A tryptophan on one of the target's helices was the landmark of this site, with the binder's opening loop and first helix gathered around it. The target was a YHYH domain-containing protein from Paenibacillus, and the binder a three-helix miniprotein of 74 residues.

Target sequence: MIFKKTILTIALLSLSFASFSSAHPGKTDSKGGHTCWTNCAKWGLKDGEYHYHKGGFFIGEIPTNKPTPSTSDVEEVIPAGHVKVTLPSFKVYINYKTGASDAQNSTLKYPLFLYNDIIYAPLNYDMCSTLTIENNWSSEVGLSLKKTDTEIGEGVRFQRIEGSSTQPTNMYAHLPTFNIFINDVWVDNGNEEYPFLVYNDVTYYPMTWHFNSKFGLTTGLKDNRFDIFKVD

Starting binder: MKANPGMSEEDMLEIIEKTADQLADYLEEAEDEEIDYEFFKEAFERFRDRIEIMLNVEVDVDVEELWEIVKEEQ

The predicted pose of the binder on its target:
């Protein structure tokens, strides 16, 4: 049977008016410097403030990831040049053509984590090979990332080749000290609203649409579950 | 918290269009003898659910009526 894409597209566009109730899709690109419009105090920005960061990004000036009330009486000291990141409370699933599998994120050697309510993914071997991201490093160039045309399929199911770990209670990340390129385009990380970070010597990228679209990826968060899709 | 912040309406339409392409390809890879209403419904609902997850929307479509339309194209 040959199924017309147009009919299927029209059917899938039959959206309910209730679909955008509390989720506010960004009307502006998160890159290129734009006005902050949600929770600006949490990011260390004032409402309507435009920020342009030249050179390095210092994260240690404003604690952005204060835990909700906890019974801990331990005074936390964030190392200089670092920010606190946290494990998500939701499960992480990687979607294939015909199914999905639980990454068991909290036990990964390099788990996805949260910074400033943004989900960050590791650019390690296991994740890059699963998400079909080409990852090349050299001391002369820095980090070069490229989208591939390989789909997330049955033959590239998530495998834990790099092993497992339990994360410390306090996880700290810092800015990269090297250049980053996506599809041969330099990332001006010092001016990104959500910059790339480094955790345990692994580079992490923020899973915003701005970056996910460059890898042919998209994500969803629904019913306390985070899903990663390859769509291109 | 958003899973995929910064997505515009144009980006959302592009994702829906790409998801429809994936569904069409999935159905075309199946043998004609395997494709009945139940097979179609399961396939459509899987890709619909992806759109609802990715875009935080609800897709409101009568799948049985859609099947009758798609079936008549043959």
């Amino acid at each position: 049977m040959i199924f017309k894409k147009t009919i299927l597209t029209i059917a899938l566009l039959s959206l309910s008016f209730a679909s955008f109730s509390s989720a506010h899709p960004g009307k502006t690109d998160s890159k290129g410097g734009h006005t902050c419009w949600t929770n600006c105090a949490k990011w260390g920005l004032k409402d309507g403030e435009y920020h342009y960061h030249k050179g390095g990004f210092f994260i240690g000036e404003i604690p952005t990831n204060k835990p909700t009330p906890s019974t801990s009486d331990v005074e936390e000291v964030i190392p200089a040049g670092h920010v606190k990141v946290t494990l998500p409370s939701f499960k992480v699933y990687i979607n294939y053509k015909t199914g999905a599998s639980d990454a068991q994120n909290s036990t990964l050697k390099y788990p996805l984590f949260l910074y400033n309510d943004i989900i960050y993914a590791p650019l390690n071997y296991d994740m890059c090979s699963t998400l079909t991201i080409e990852n090349n490093w050299s001391s002369e160039v820095g980090l070069s990332l490229k989208k591939t045309d390989t789909e997330i399929g049955e033959g590239v199911r998530f495998q834990r080749i790099e092993g497992s770990s339990t994360q410390p209670t306090n996880m700290y990340a810092h800015l990269p000290t090297f250049n980053i390129f996506i599809n041969d385009v330099w990332v001006d990380n010092g001016n990104e609203e959500y910059p790339f970070l480094v955790y345990n010597d692994v580079t992490y990228y923020p899973m915003t649409w701005h970056f996910n679209s460059k890898f042919g990826l998209t994500t969803g968060l629904k019913d306390n579950r985070f899903d990663i899709f390859k769509v291109d | 918290m958003k899973a995929n912040p910064g997505m515009s309406e144009e980006d959302m339409l592009e994702i829906i269009e790409k998801t429809a392409d994936q569904l069409a390809d999935y159905l075309e890879e199946a043998e004609d003898e395997e494709i009945d209403y139940e097979f179609f419904k399961e396939a459509f609902e899987r890709f619909r659910d992806r759109i609802e997850i990715m875009l935080n929307v609800e897709v409101d479509v009568d799948v049985e009526e859609l099947w009758e339309i798609v079936k008549e194209e043959q």

Besides that tryptophan, W209, the target offered a hydrophobic patch around L221, a strand surface around F229 and a greasy helix running through L8 and L12. All structures here were computed, and each outcome reflects a prediction model's assessment of the interface rather than a measurement.

## Trial 1: E58→D

Binder E58 shared a backbone hydrogen bond with target S16. Shortening it to aspartate left the modelled interface about the same, and the edit was dropped. D58 lost that bond and only grazed target L15 and K222, suggesting the bond was dispensable.

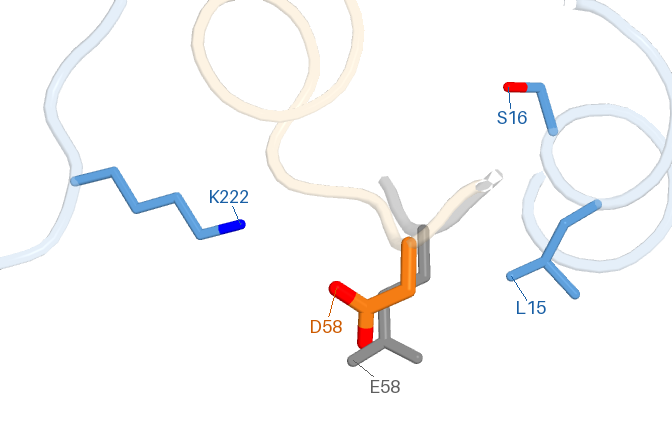
E58→D, with the old side chain in gray, the new one in orange and target L15, S16 and K222 in blue. Here and below, any dashes link polar atoms that lie close in one sampled model; the text counts only contacts that most of the models share.

## Trial 2: E28→M

In the binder's first helix, E28 brushed target M1. Methionine made no appreciable difference and was not kept. It lay against target K5 in a shifted pose, apparently adding little.

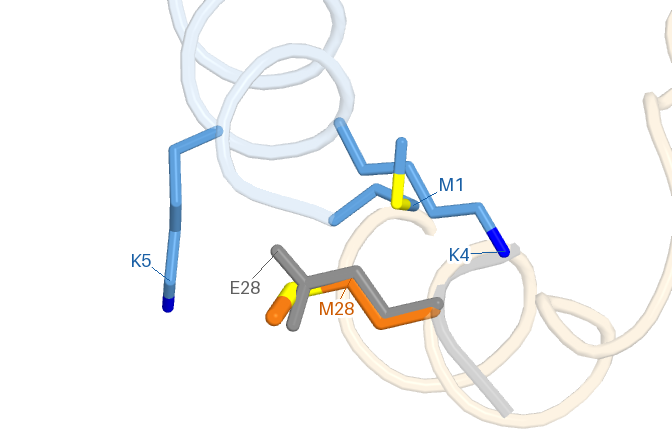
E28→M near target M1, K4 and K5, with the old binder overlaid on the new pose.

## Trial 3: L23→P

Binder L23 rested against target L8. With proline there, the modelled interface deteriorated, so leucine stayed. P23 scarcely reached target F3, the pose moved, and binder I16 traded target L12 and L13 for L15. Proline lacks the amide hydrogen a helix needs, so it probably distorted the first helix as well as removing a hydrophobic contact.

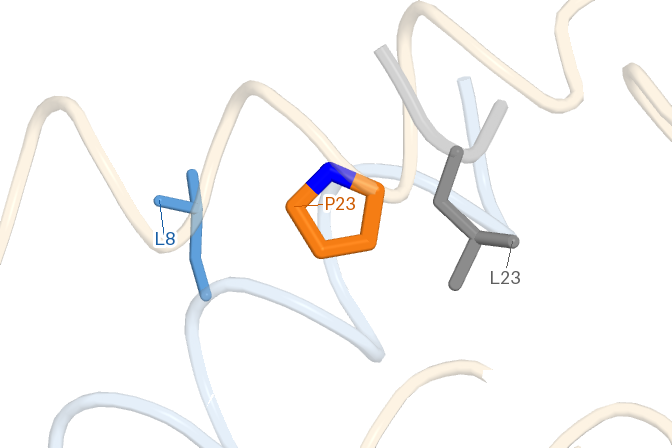
L23→P beside target L8.

## Trial 4: F40→G

F40, in the binder's second helix, also leaned on target L8. The modelled interface held steady without the ring, and glycine was not adopted. G40 made no lasting contact, and the shifted pose cost some first-helix packing. The contacts do not explain this tolerance.

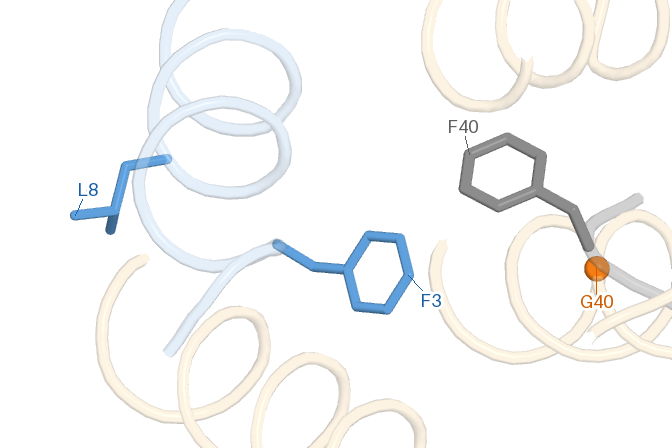
F40→G with target F3 and L8.

## Trial 5: V70→I

V70, in the binder's third helix, just reached target I7. Isoleucine improved the modelled interface and was carried forward. I70 settled against target F3, although binder I69 left target I7 and binder N4 lost hydrogen bonds to target N212 and T218. The extra carbon plausibly helped it reach the aromatic ring.

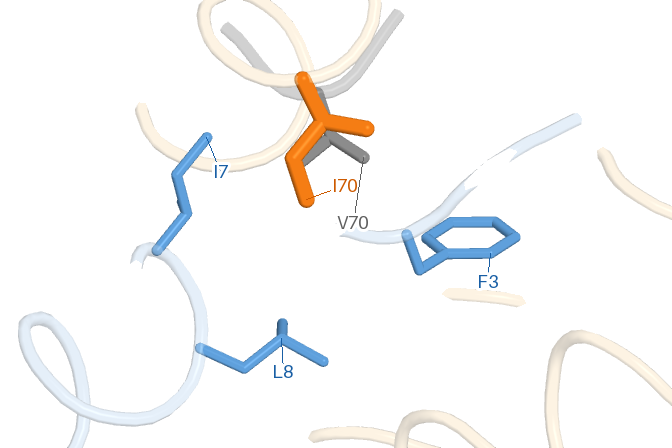
V70→I among target F3, I7 and L8.

## Trial 6: M1→I, D60→N and V61→T

Binder M1 sat among target F90, L114, D117, I119 and L221, while binder D60 lay against target L15 and V61 skimmed target A11. Together the edits left the modelled interface essentially unchanged and were set aside. I1 kept the hydrophobic partners, N60 loosened from L15, and T61 hydrogen-bonded to the A11 backbone. Binder K2 gained a backbone bond with target D117, perhaps offset by lost bonds to target T219.

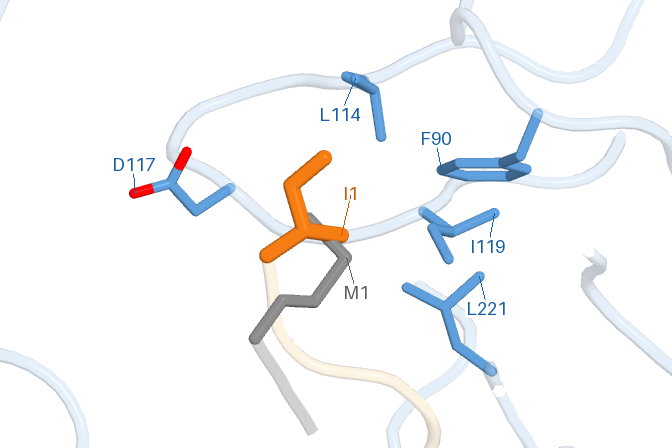
M1→I among target F90, L114, D117, I119 and L221.

## Trial 7: M1→I, A3→V and V61→T

The same edits at binder M1 and V61 returned with one at A3, which touched target T219, G220 and L221. The modelled interface improved, and all three entered the best design so far. V3 packed against G220 and L221, while I1, T61 and K2 repeated their previous contacts. Branched side chains may suit this extended segment beside the target's strands. This trial both added A3→V and omitted D60→N relative to the previous one, so no single edit was isolated.

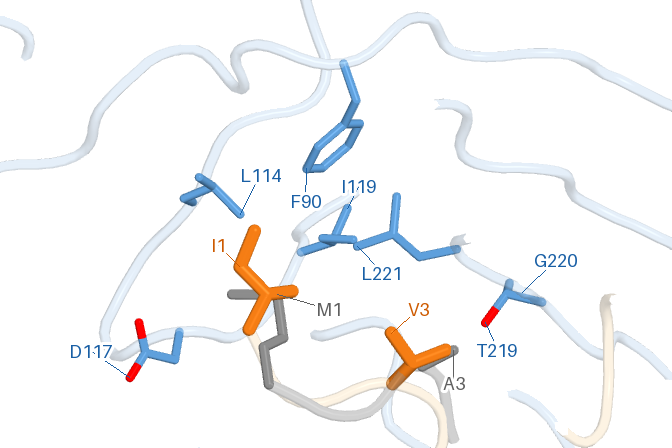
M1→I and A3→V with target F90, L114, I119, G220 and L221.

## Trial 8: N56→K

Binder loop residue N56 had no stable partner on the target. Lysine left the modelled interface where it was and was discarded. It merely brushed target L221, which offers a charge little to pair with.

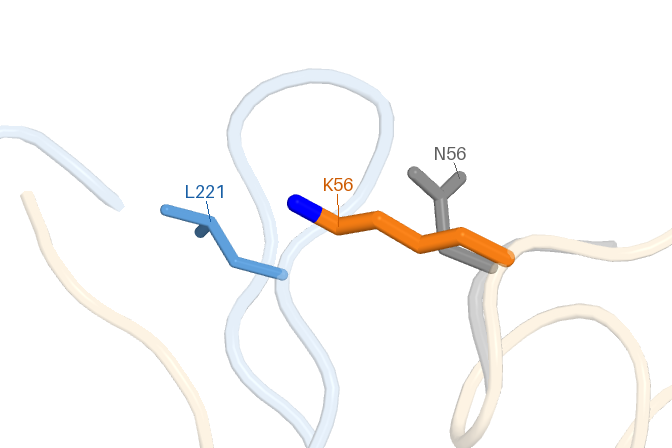
N56→K near target L221.

## Trial 9: F40→Y, R46→F and M54→A

Along the binder's second helix, F40 contacted target F3 and L8, R46 grazed target T98, and M54 covered target T218, F229 and V231. The modelled interface deteriorated, and the set was rejected. In a shifted pose, Y40 lost its contacts, F46 lay on target T98 and G99, and A54 retained only F229. Losing methionine's reach is a plausible cause, but the edits cannot be separated.

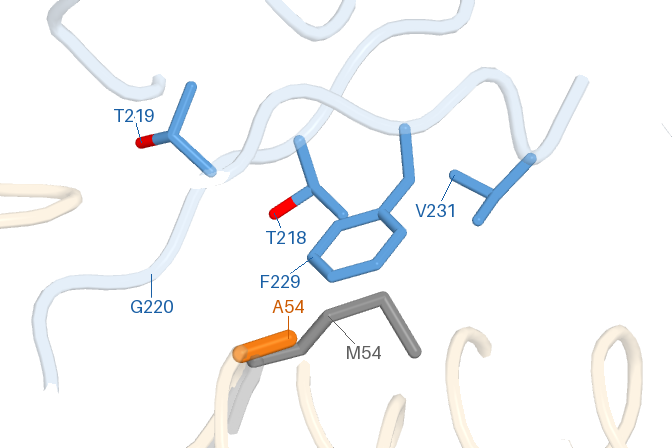
M54→A facing target T218, F229 and V231.

## Trial 10: E9→D, L27→M and E29→H

Binder E9 lightly touched target H24, L27 packed against target F3, and E29 formed a salt bridge with target K97. Under these edits the modelled interface deteriorated, and none was kept. D9 hydrogen-bonded to H24, but M27 and H29 both disengaged. The lost packing and charge pair may have outweighed the new bond.

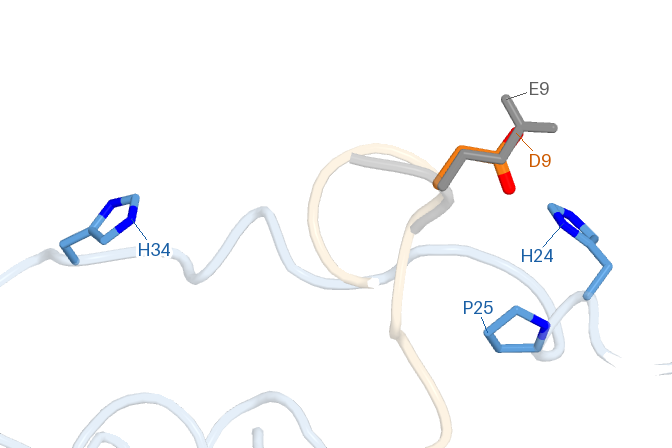
E9→D near target H24, P25 and H34.

## Trial 11: E10→D, D32→M and E73→Q

Binder E10 had no regular partner, D32 bonded to the backbone of target M1, and E73 made a salt bridge with target K4. Little changed in the modelled interface, so the originals remained. D10 and M32 stayed clear of the target, while Q73 met target F3 as other binder residues left it. New packing on target I7 may have balanced the losses.

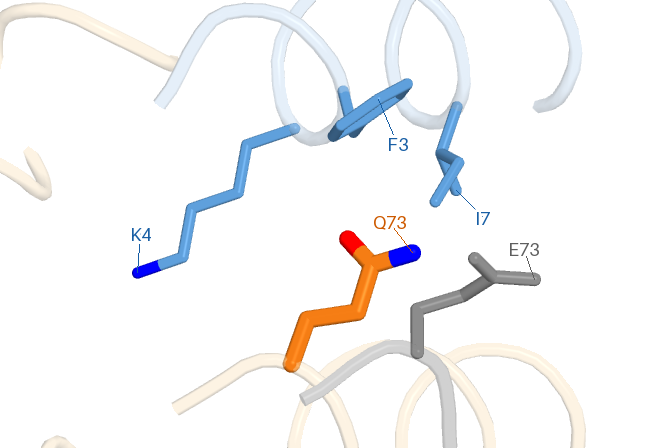
E73→Q with target F3, K4 and I7, the old binder overlaid on the new pose.

## Trial 12: I35→V

Binder I35 touched target F3 from a loop. Trimming it to valine was neutral for the modelled interface and was not retained. V35 still reached F3, as binder W67 now did, so the missing carbon seemed unimportant.

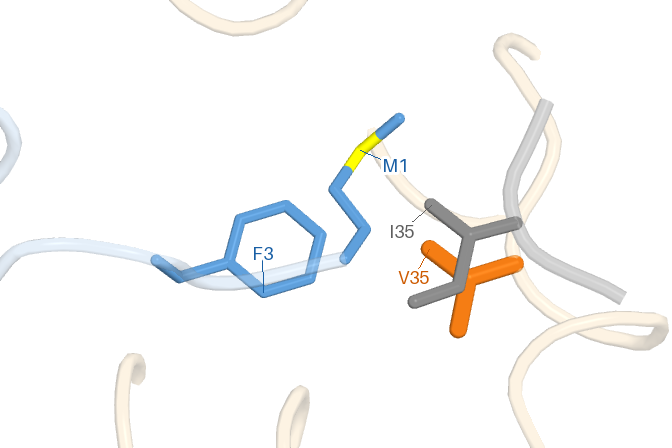
I35→V beside target M1 and F3.

## Trial 13: I15→L

I15, in the binder's first helix, packed against target W209. The modelled interface deteriorated with leucine, and isoleucine stayed. L15 contacted target T218 and V231 instead of the tryptophan. As the two side chains are the same size, the fit against W209 probably depended on where they branch.

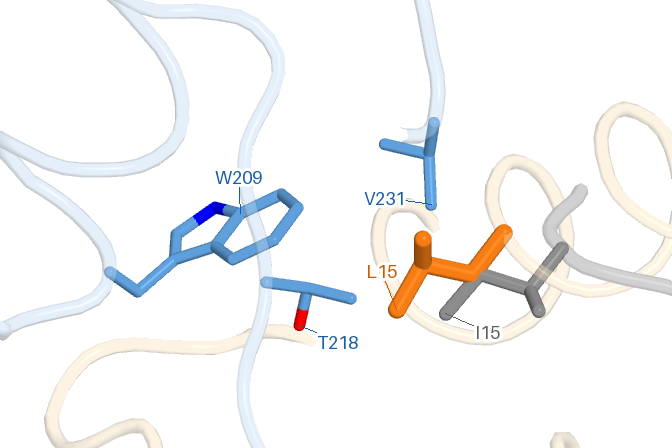
I15→L with target W209, T218 and V231.

## Trial 14: D60→N

In the best design so far, binder D60 held target S14 through backbone and side-chain hydrogen bonding. Asparagine alone left the modelled interface much as before and was dropped. N60 only skimmed target S14 and L15, implying that those bonds contributed little.

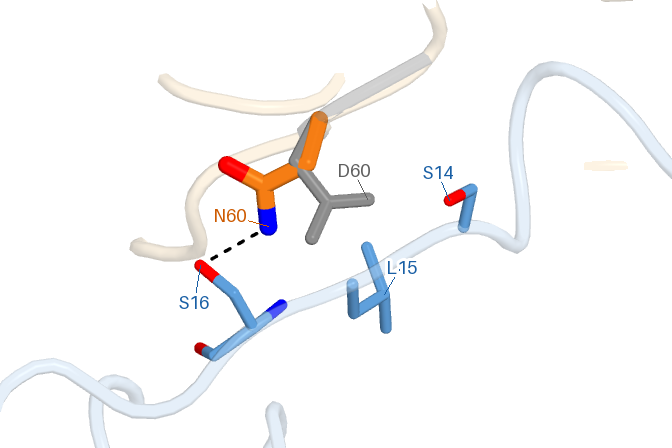
D60→N along target S14, L15 and S16, with the old binder overlaid on the new pose.

## Trial 15: R50→M

From the second helix, binder R50 hydrogen-bonded to the backbone of target Y96 and K97 and lay against target F229. On its replacement the modelled interface deteriorated, so arginine was retained. M50 preserved the packing but could not donate those bonds. They probably mattered, even though binder R46 took up a bond to the K97 backbone.

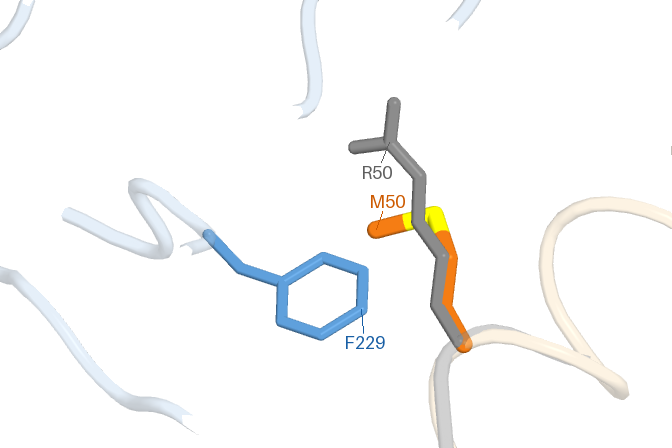
R50→M beside target F229, with the old binder overlaid on the new pose.

## Trial 16: R46→L

One helical turn away, binder R46 made only glancing contact with target T98. The modelled interface improved with leucine, which was kept. L46 packed against T98, where a compact nonpolar group may suit the threonine methyl better than a long, charged one.

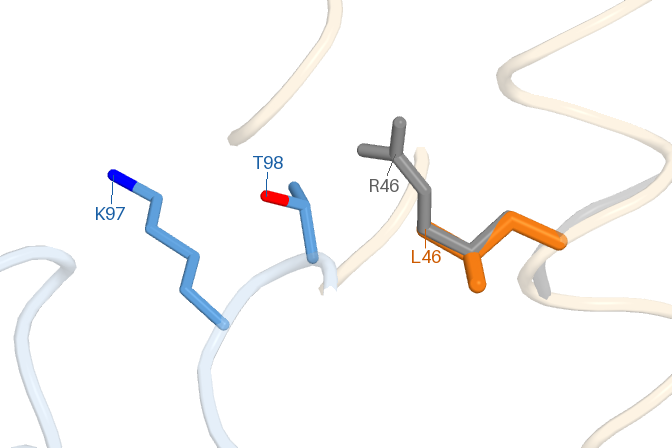
R46→L near target K97 and T98, with the old binder overlaid on the new pose.

## Trial 17: Y26→H

Binder Y26 met target T98 from the first helix. Histidine produced no real change in the modelled interface, and tyrosine stayed. H26 kept the contact, suggesting that either ring would serve.

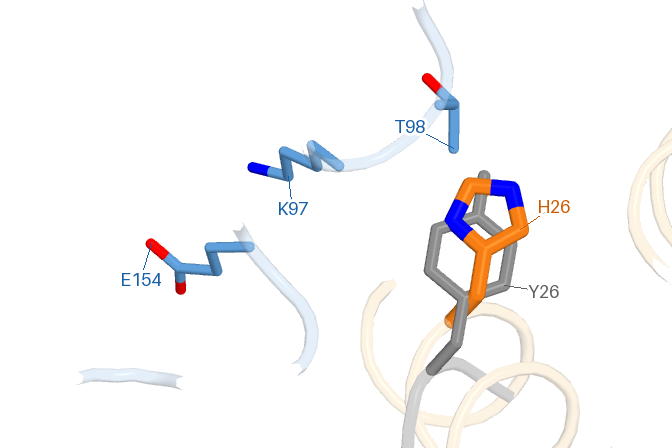
Y26→H with target K97, T98 and E154.

## Trial 18: P5→E

Binder P5 packed against target I118 and T208 and shared a backbone hydrogen bond with target W209. Glutamate improved the modelled interface and was carried forward. E5 only brushed target T28, I118, Y194, W209 and H210, which does not explain the gain. Elsewhere, binder D32 regained its bond to target M1 and binder E73 reached target I7, so a freer loop may have let the binder settle differently.

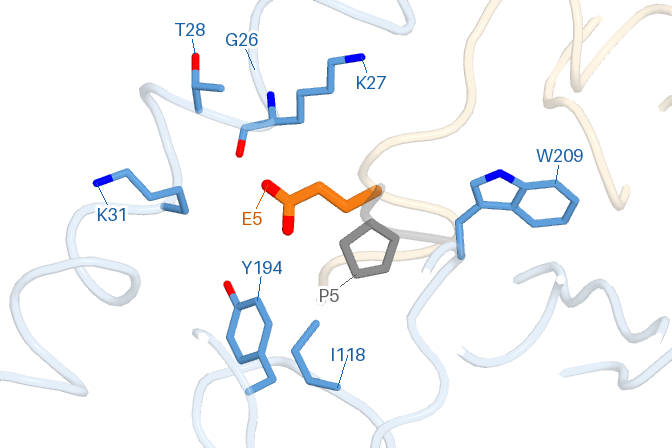
P5→E near target T28, I118, Y194 and W209.

## What the predictions favored

The best design overall carried M1→I, A3→V, P5→E, R46→L, V61→T and V70→I. Its modelled interface was greatly improved over the start and was predicted with confidence.

Final binder: IKVNEGMSEEDMLEIIEKTADQLADYLEEAEDEEIDYEFFKEAFELFRDRIEIMLNVEVDTDVEELWEIIKEEQ

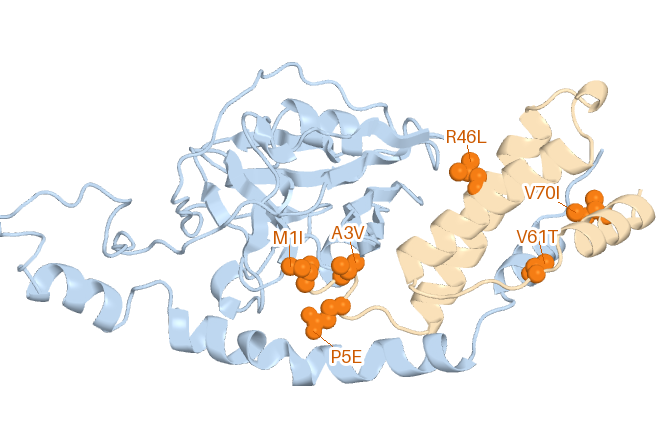
The final complex, with the target in pale blue, the binder in pale orange and side chains that differ from the start as orange spheres.

Against this target, the predictions favored isoleucine at binder position 15 for target W209, and arginine at 50 to combine packing on target F229 with hydrogen bonds to the target's backbone. They also preferred leucine at 46 against target T98, isoleucine at 70 against target F3, and glutamate over proline at 5. Branched hydrophobic residues at 1 and 3 by target L221, with threonine at 61 for the target A11 backbone, were supported only as a group.

The predictions disfavored proline in place of the helical leucine at binder position 23, leucine at 15 and methionine at 50. More tentatively, since these changed only alongside other edits, they favored keeping binder M54, L27 and the E29 salt bridge. Binder positions 26, 28, 35, 56, 58 and 60 tolerated the substitutions tried, and position 40 tolerated glycine.